Student: A phenylalanine, flanked by a leucine and two tyrosines, marks one end of this largely helical site. The target is a pectinesterase inhibitor domain-containing protein from Orobanchaceae.

Its sequence is: MKHFTPRFLLPIAILFLFTPHSLSYYEDTQSLIFKICTHTYNFGLCSNIFNRYLRSPTTDIIGLAEIAIIQTLKNASNTRTHILEAIRTEKRKKVRNGYRICESLYRSFVDEYKDADLDFKRGDYTSMLIHVGKCFGFVNGSSSVLRSLGRPAAQLLAQNAKNRVLVQMSLFCGYYITN

The starting minibinder, 73 residues long, is: DDLPEFPKLMERAWEKLDKKMSDKYKELEDTDEDLDEEVKEIKKKIQDFFEKAFKVFLYDGGDVDEFFEELDQ

Here is the predicted structure of the unmutated complex.
Amino acid sequence: MKHFTPRFLLPIAILFLFTPHSLSYYEDTQSLIFKICTHTYNFGLCSNIFNRYLRSPTTDIIGLAEIAIIQTLKNASNTRTHILEAIRTEKRKKVRNGYRICESLYRSFVDEYKDADLDFKRGDYTSMLIHVGKCFGFVNGSSSVLRSLGRPAAQLLAQNAKNRVLVQMSLFCGYYITN
Amino acid sequence: DDLPEFPKLMERAWEKLDKKMSDKYKELEDTDEDLDEEVKEIKKKIQDFFEKAFKVFLYDGGDVDEFFEELDQ
């Protein structure tokens, strides 16, 4: 017959005394992700992107901002390429002109994010925020145009919807860092 | 703790700008002419608008109510 001895853990009062105030200065990664993503258009997409690209379970707000900026630049560049292809093949004047408007907006979107990435890397989060803020306008302007074009634009509108969430992720991380 | 208000301000600012620009998008979609200069103007309006909005929303003493009142004229 085996004797079962319960594991003795330190009393909760002793653990409380040894949990230093430094825990009040840390916010865990998943709490940060929740705070950012709850304000985006798509919580699940936001949370999945952050969690997919985490390099550490202890990633701080700077690390989350890095993920957001890199993923936005990558996805915006890809969407711009798809818009260029759509322009080449679209025969309907109204739809093709709408794609040309979006391509021009995406050109500025990508260029501003290159500048935001440089600002982020040098720790200039205020300048980074200004670039990202302009891109909130470019991605939402593209949404308004693509929505007006109807069914032909459905795939590009879906790609742009993801990019809207990515811009929000960048914007809210930057705001959290600077405020 | 301004994060909950900031997303709402950004969305409200966009809605105001979008309303002012919707007829211009429709005009450009139907044009036979080169879009380049007209789209440059659209981009400049977006850039200037959000640069101003950010200064108001982020700066101490920025007057959010005055910003939106001026948009309504």
């Amino acid at each position: 017959m085996k004797h079962f001895t319960p594991r003795f853990l330190l009393p909760i009062a002793i653990l409380f005394l040894f949990t230093p105030h430094s825990l009040s200065y840390y916010e865990d990664t998943q709490s940060l992700i929740f705070k950012i993503c709850t304000h985006t258009y798509n919580f699940g997409l936001c949370s999945n992107i952050f969690n997919r690209y985490l390099r550490s379970p202890t990633t701080d707000i700077i690390g989350l901002a890095e993920i957001a900026i890199i993923q936005t630049l990558k996805n915006a560049s890809n969407t711009r390429t798809h818009i260029l292809e759509a322009i080449r093949t679209e025969k309907r004047k109204k739809v093709r002109n709408g794609y040309r408007i979006c391509e021009s907006l995406y050109r500025s979107f990508v260029d501003e994010y290159k500048d935001a990435d440089l600002d982020f890397k040098r720790g200039d989060y205020t300048s980074m925020l200004i670039h990202v803020g302009k891109c909130f306008g470019f991605v939402n302007g593209s949404s308004s145009v693509l929505r007006s074009l109807g069914r032909p634009a459905a795939q590009l509108l879906a790609q742009n919807a993801k990019n809207r969430v990515l811009v929000q992720m960048s914007l809210f991380c930057g705001y959290y860092i600077t405020n | 703790d301004d994060l909950p208000e900031f997303p709402k301000l950004m969305e409200r600012a966009w809605e105001k700008l979008d309303k002012k620009m919707s007829d211009k998008y429709k005009e450009l979609e139907d044009t036979d002419e080169d879009l380049d200069e007209e789209v440059k103007e659209i981009k400049k309006k977006i850039q200037d608008f959000f640069e101003k909005a950010f200064k108001v929303f982020l700066y101490d003493g920025g007057d959010v109510d005055e910003f939106f009142e001026e948009l309504d004229q």

Tutor: That is the target's Phe172. All structures and outcomes here are computed predictions, not measurements. Replaced residues always belong to the binder, and the residues they touch to the target.

Student: Imagine aspartate in place of Thr31, asparagine in place of Lys43 and methionine in place of Leu58. Thr31's backbone hydrogen-bonds to Asn97, Lys43 bonds to Ser104 and Ser108, and Leu58 touches Tyr175. How does affinity compare?

Tutor: It is predicted to be far lower. Asn43 and Met58 keep those partners, but Asp31 loses Asn97. A disturbed loop may be responsible, though no replacement is isolated.

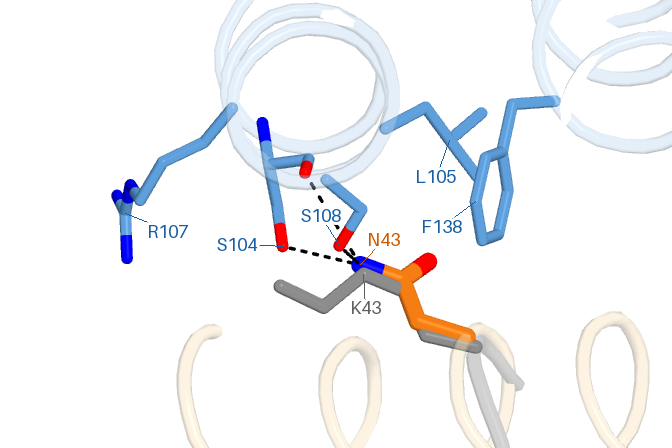
Asparagine (orange) in place of Lys43 (gray), with target Ser104, Ser108 and Phe138 (blue). Only one of the repeated predictions is pictured each time, with dashes for its possible hydrogen bonds; the text follows the consensus of the predictions, so the two can differ.

Student: Glu11 hydrogen-bonds to Tyr41, Leu35 touches Asn97 and Arg100, and Phe50 covers Gly133, Phe136 and Gly137. With aspartate, arginine and leucine in their respective places, does the binder hold differently?

Tutor: Yes, its predicted hold is far weaker. Asp11 loses Tyr41, Arg35 sits near the like-charged Arg100, and Leu50 misses Phe136 and Gly137. Each could contribute.

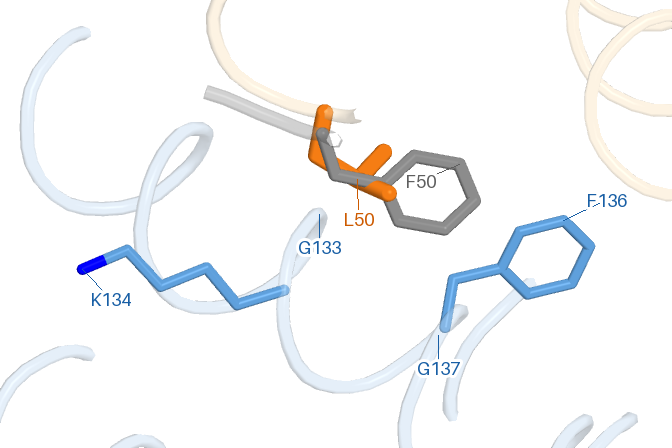
Leucine in place of Phe50, with target Gly133, Phe136 and Gly137.

Student: Weaker or stronger: lysine in place of Trp14, phenylalanine in place of Glu29 and serine in place of Thr31? Trp14 covers Gly137, Asn140 and Gly141, while Glu29 bonds to Ser148.

Tutor: Neither, by prediction. Lys14 keeps only Asn140, Phe29 reaches the nonpolar Ile101, Val145 and Leu149, and Ser31 retains Asn97. Gains may offset losses, or all may be minor.

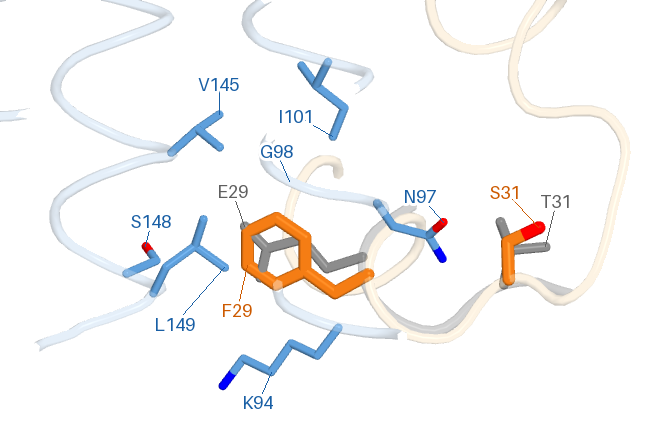
Phenylalanine in place of Glu29 and serine in place of Thr31, with target Asn97, Ile101 and Leu149.

Student: Would glutamate in place of Pro7, which touches His39 and Phe172, hurt the grip?

Tutor: No, predicted binding improves, making this candidate the current lead. Glu7 keeps Phe172, which the binder's Met10 now reaches too. Removing proline may let the first helix settle better.

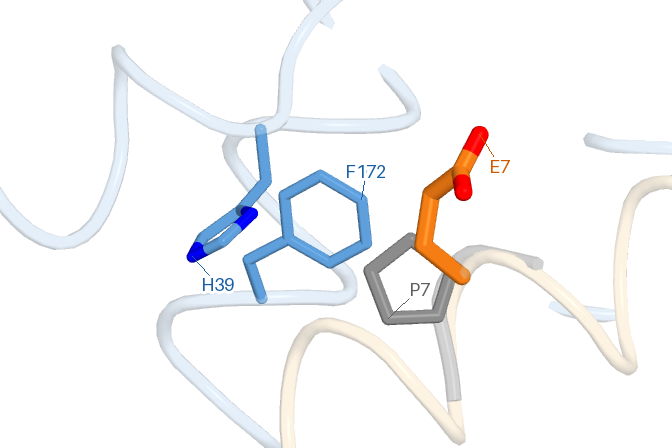
Glutamate in place of Pro7, with target His39 and Phe172.

Student: Imagine threonine in place of that Glu7, beside Phe172. How does affinity compare with the current lead?

Tutor: Predicted affinity is lower. Thr7 still touches Phe172, but the binder's Phe6 and Met10 lose it. Threonine's branched side chain probably suits the helix less well.

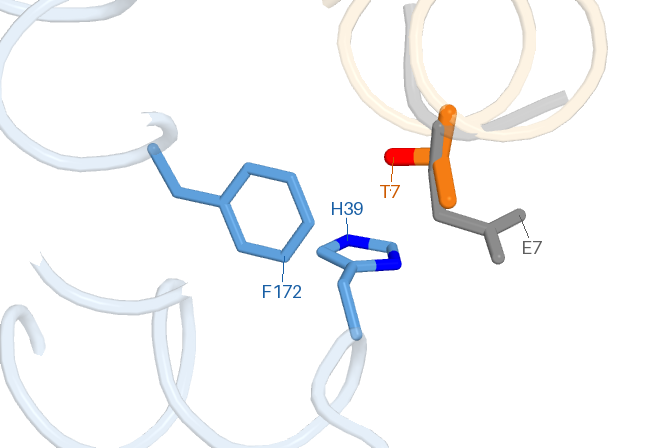
Threonine in place of Glu7, with target His39 and Phe172.

Student: Trp14 now touches Asn140 and Gly141, Asp30's backbone bonds to Lys93, and Gln47 lies against Lys134 and Phe138. If we swap in lysine, asparagine and glycine respectively, does the hold change?

Tutor: Not really, as modelled. Lys14 keeps Asn140, Asn30 keeps the backbone bond, and Gly47 only grazes its partners, suggesting the original side chains contribute little.

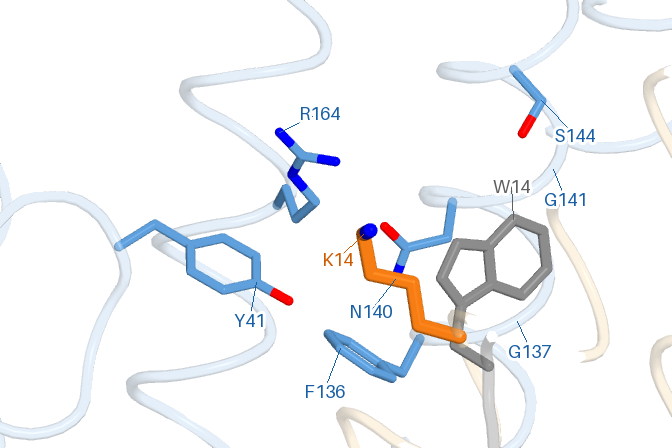
Lysine in place of Trp14, with target Asn140, Gly141 and Arg164.

Student: Weaker or stronger: lysine in place of Glu11, arginine in place of Glu29 and valine in place of Gln47? Their present partners include Tyr41, Ser148 and Phe138, respectively.

Tutor: Much weaker, the prediction says. Arg29 and Val47 keep those partners, while Lys11 has no stable contact. Losing Tyr41 is again a suspect, although arginine near the target's lysines could also cost something.

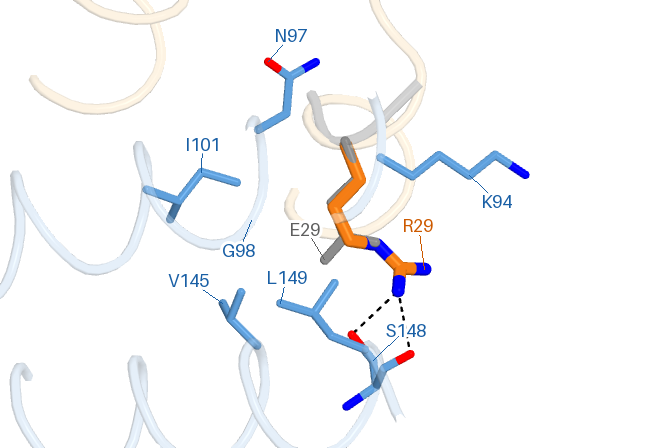
Arginine in place of Glu29, with target Lys94, Asn97 and Ser148.

Student: Would tyrosine in place of Phe6, methionine in place of Phe54 and lysine in place of Leu58 hurt? Phe6 touches Leu171, Phe172 and Tyr175; Phe54 touches Gly133 and Leu171; Leu58 touches Leu129 and Tyr175.

Tutor: Yes, binding is expected to weaken. Tyr6 keeps its partners and Met54 adds Leu129 and Ile130, but Lys58 leaves both of leucine's. A charge may fit that nonpolar patch poorly.

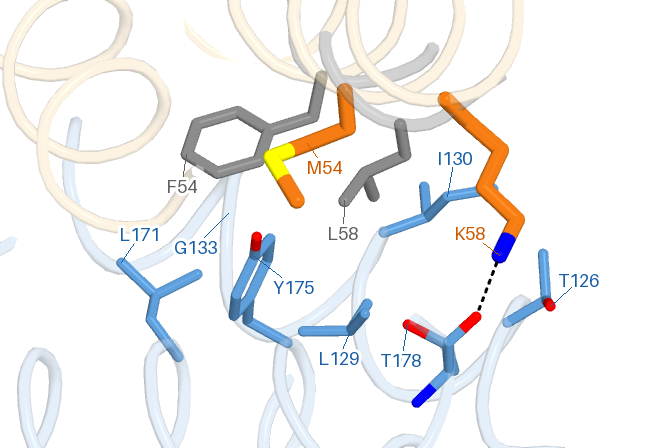
Methionine in place of Phe54 and lysine in place of Leu58, with target Leu129, Ile130 and Tyr175.

Student: Imagine tryptophan in place of Asp30, glutamine in place of Leu35 and phenylalanine in place of Lys43. The originals meet Lys93, Arg100 and Ser108 respectively, among others. What happens to affinity?

Tutor: It is predicted to fall sharply. This candidate cannot be placed reliably on the target, so contacts offer no explanation. Phenylalanine could not, however, supply lysine's hydrogen bonds.

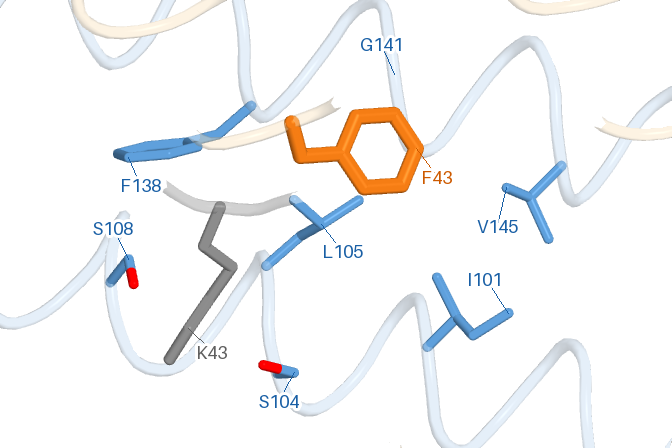
Phenylalanine in place of Lys43, with target Ser104, Leu105 and Ser108.

Student: Take tyrosine in place of Phe6 and methionine in place of Phe54 again, with alanine in place of Leu28, which contacts Asn97 and Ile101. Does the binder hold differently?

Tutor: Yes, it is predicted to hold better, and all three replacements join the current lead. Tyr6 and Ala28 keep their partners, Met54 trades Leu171 for Leu129 and Ile130, and the binder's Glu7 bonds to His39. This casts suspicion on Lys58 in the earlier candidate, but Ala28 also differs, so no single replacement earns the credit.

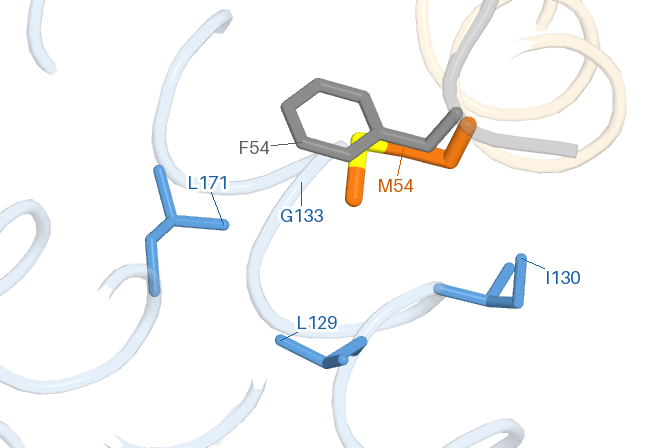
Methionine in place of Phe54, with target Leu129, Ile130, Gly133 and Leu171.

Student: Weaker or stronger: leucine in place of Glu29, which touches Lys94 and bonds to Asn97 and Ser148?

Tutor: Neither, as computed. Leu29 exchanges Ser148 for Ile101 and keeps the backbone bond to Asn97, so the serine bond appears dispensable.

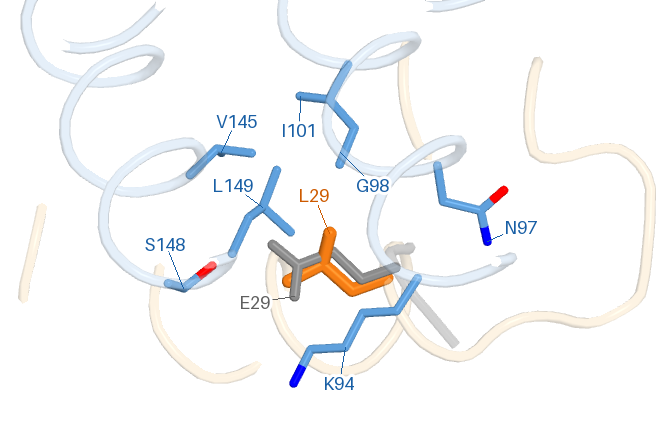
Leucine in place of Glu29, with target Asn97, Ile101 and Ser148.

Student: Would alanine in place of Gln47, against Lys134 and Phe138, hurt the grip?

Tutor: No, predicted binding holds steady. Ala47 still touches Phe138, and the longer side chain seems unnecessary.

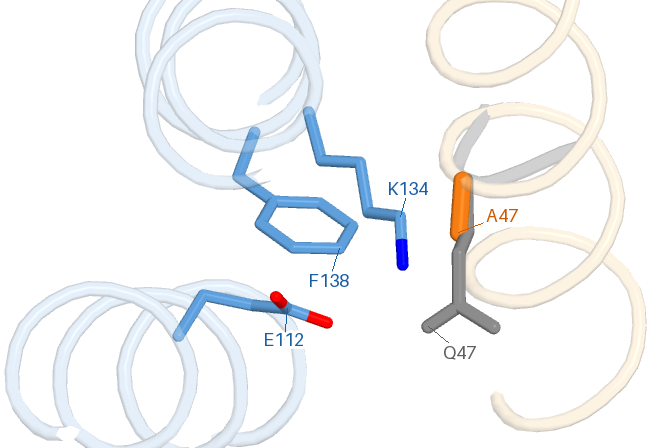
Alanine in place of Gln47, with target Lys134 and Phe138.

Student: Imagine lysine in place of Asp2, asparagine in place of Glu11 and lysine in place of Trp14. Their partners include Tyr175, Tyr41 and Asn140, respectively. How does affinity compare?

Tutor: Predicted affinity is comparable, and all three partners are retained. Unlike aspartate or lysine there, Asn11 hydrogen-bonds to Tyr41, suggesting that the bond matters more than a negative charge.

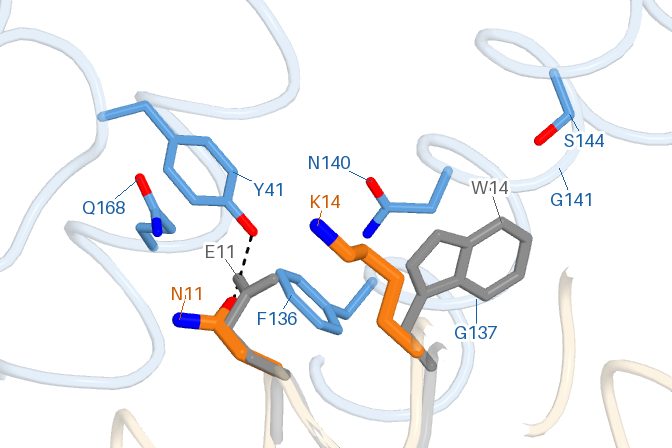
Lysine in place of Trp14 and asparagine in place of Glu11, with target Tyr41, Phe136 and Asn140.

Student: If we put only serine in place of Thr31, which bonds to Asn97, does the hold change?

Tutor: Not in the prediction. Ser31 preserves the bond, which comes from the backbone and apparently needs no methyl group nearby.

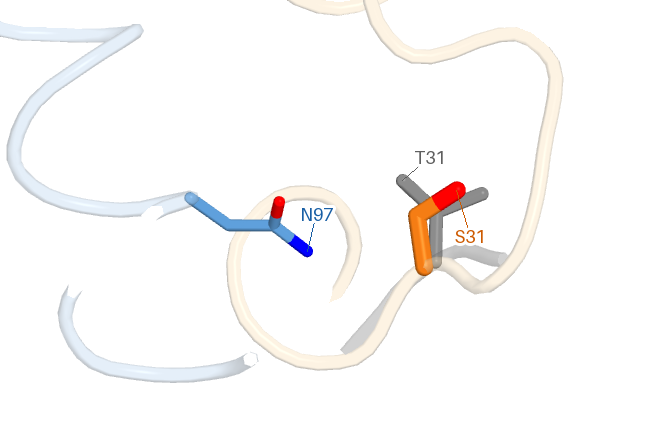
Serine in place of Thr31, with target Asn97.

Student: Weaker or stronger: isoleucine in place of Val39, which rests on Ile101?

Tutor: Neither is predicted. Ile39 also reaches Arg100, but that extra contact seems to add little.

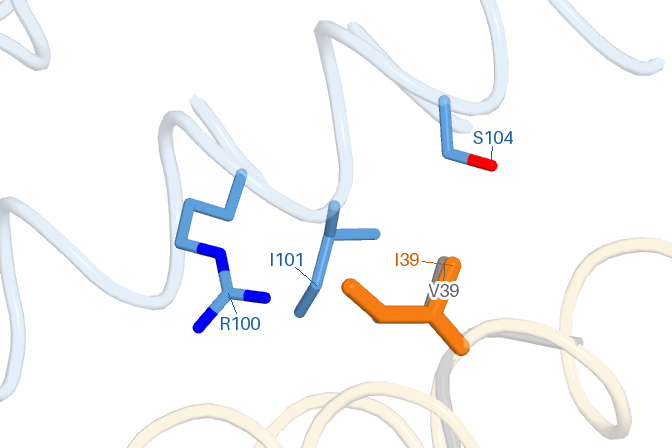
Isoleucine in place of Val39, with target Arg100, Ile101 and Ser104.

Student: Would arginine in place of Pro4, against His39, hurt?

Tutor: No, binding is expected to stay level. Arg4 still touches His39, while the binder's Glu7 loses its bond there, so that bond is probably not essential.

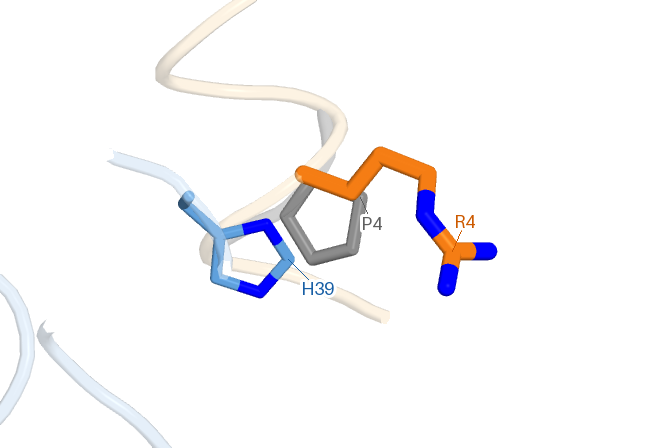
Arginine in place of Pro4, with target His39.

Student: Leu3 touches His39, Phe172 and Tyr175; Tyr25 touches Ser144 and Val145; Leu35 touches Asn97 and Arg100. Imagine tyrosine, glutamine and tryptophan in their respective places. How does affinity compare?

Tutor: It is far lower by prediction, with no trustworthy bound arrangement to explain why. Every candidate replacing Leu35 fares much worse, though always alongside other replacements.

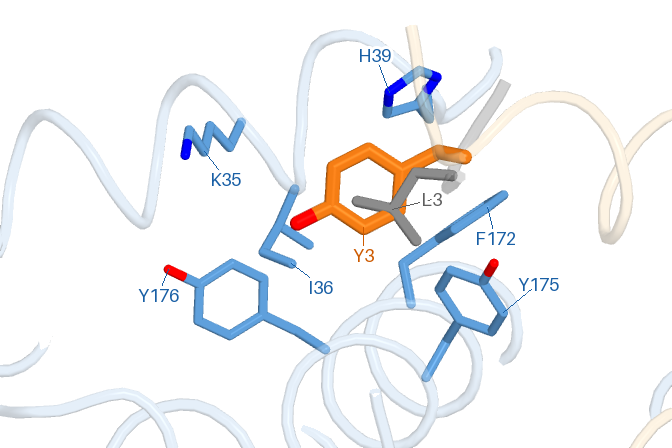
Tyrosine in place of Leu3, with target His39, Phe172 and Tyr175.

Student: Which candidate is best overall?

Tutor: The one carrying Tyr6, Glu7, Ala28 and Met54. It is predicted to bind far better than the start, with a confidently modelled interface.

Its sequence is: DDLPEYEKLMERAWEKLDKKMSDKYKEAEDTDEDLDEEVKEIKKKIQDFFEKAMKVFLYDGGDVDEFFEELDQ

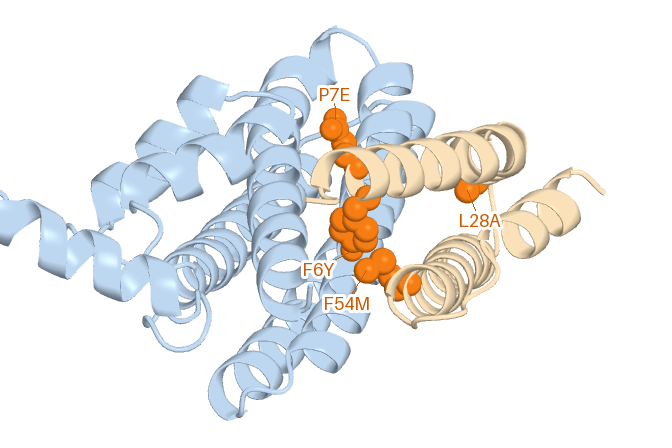
The final complex, with the target pale blue, the binder pale orange and side chains that differ from the start as orange spheres.

Student: So what does this target want from a binder?

Tutor: The predictions favor nonpolar coverage: binder Leu3 and an aromatic residue at position 6 around target Phe172 and Tyr175, and binder Phe50, Met54 and Leu58 along the target helix from Leu129 to Gly137. Glutamate is preferred to proline or threonine at binder position 7, the only gain traced to a single replacement.

More tentatively, they favor a side chain at binder position 11 that hydrogen-bonds to Tyr41, threonine or serine at 31 with its backbone on Asn97, leucine at 35, and lysine at 43 facing Ser104 and Ser108. Binder positions 4, 14, 29, 39 and 47 tolerate some change. The predictions argue against losing the Tyr41 bond, shrinking Phe50, or putting charges at 31, 35 or 58, although each of those warnings rests on combined replacements.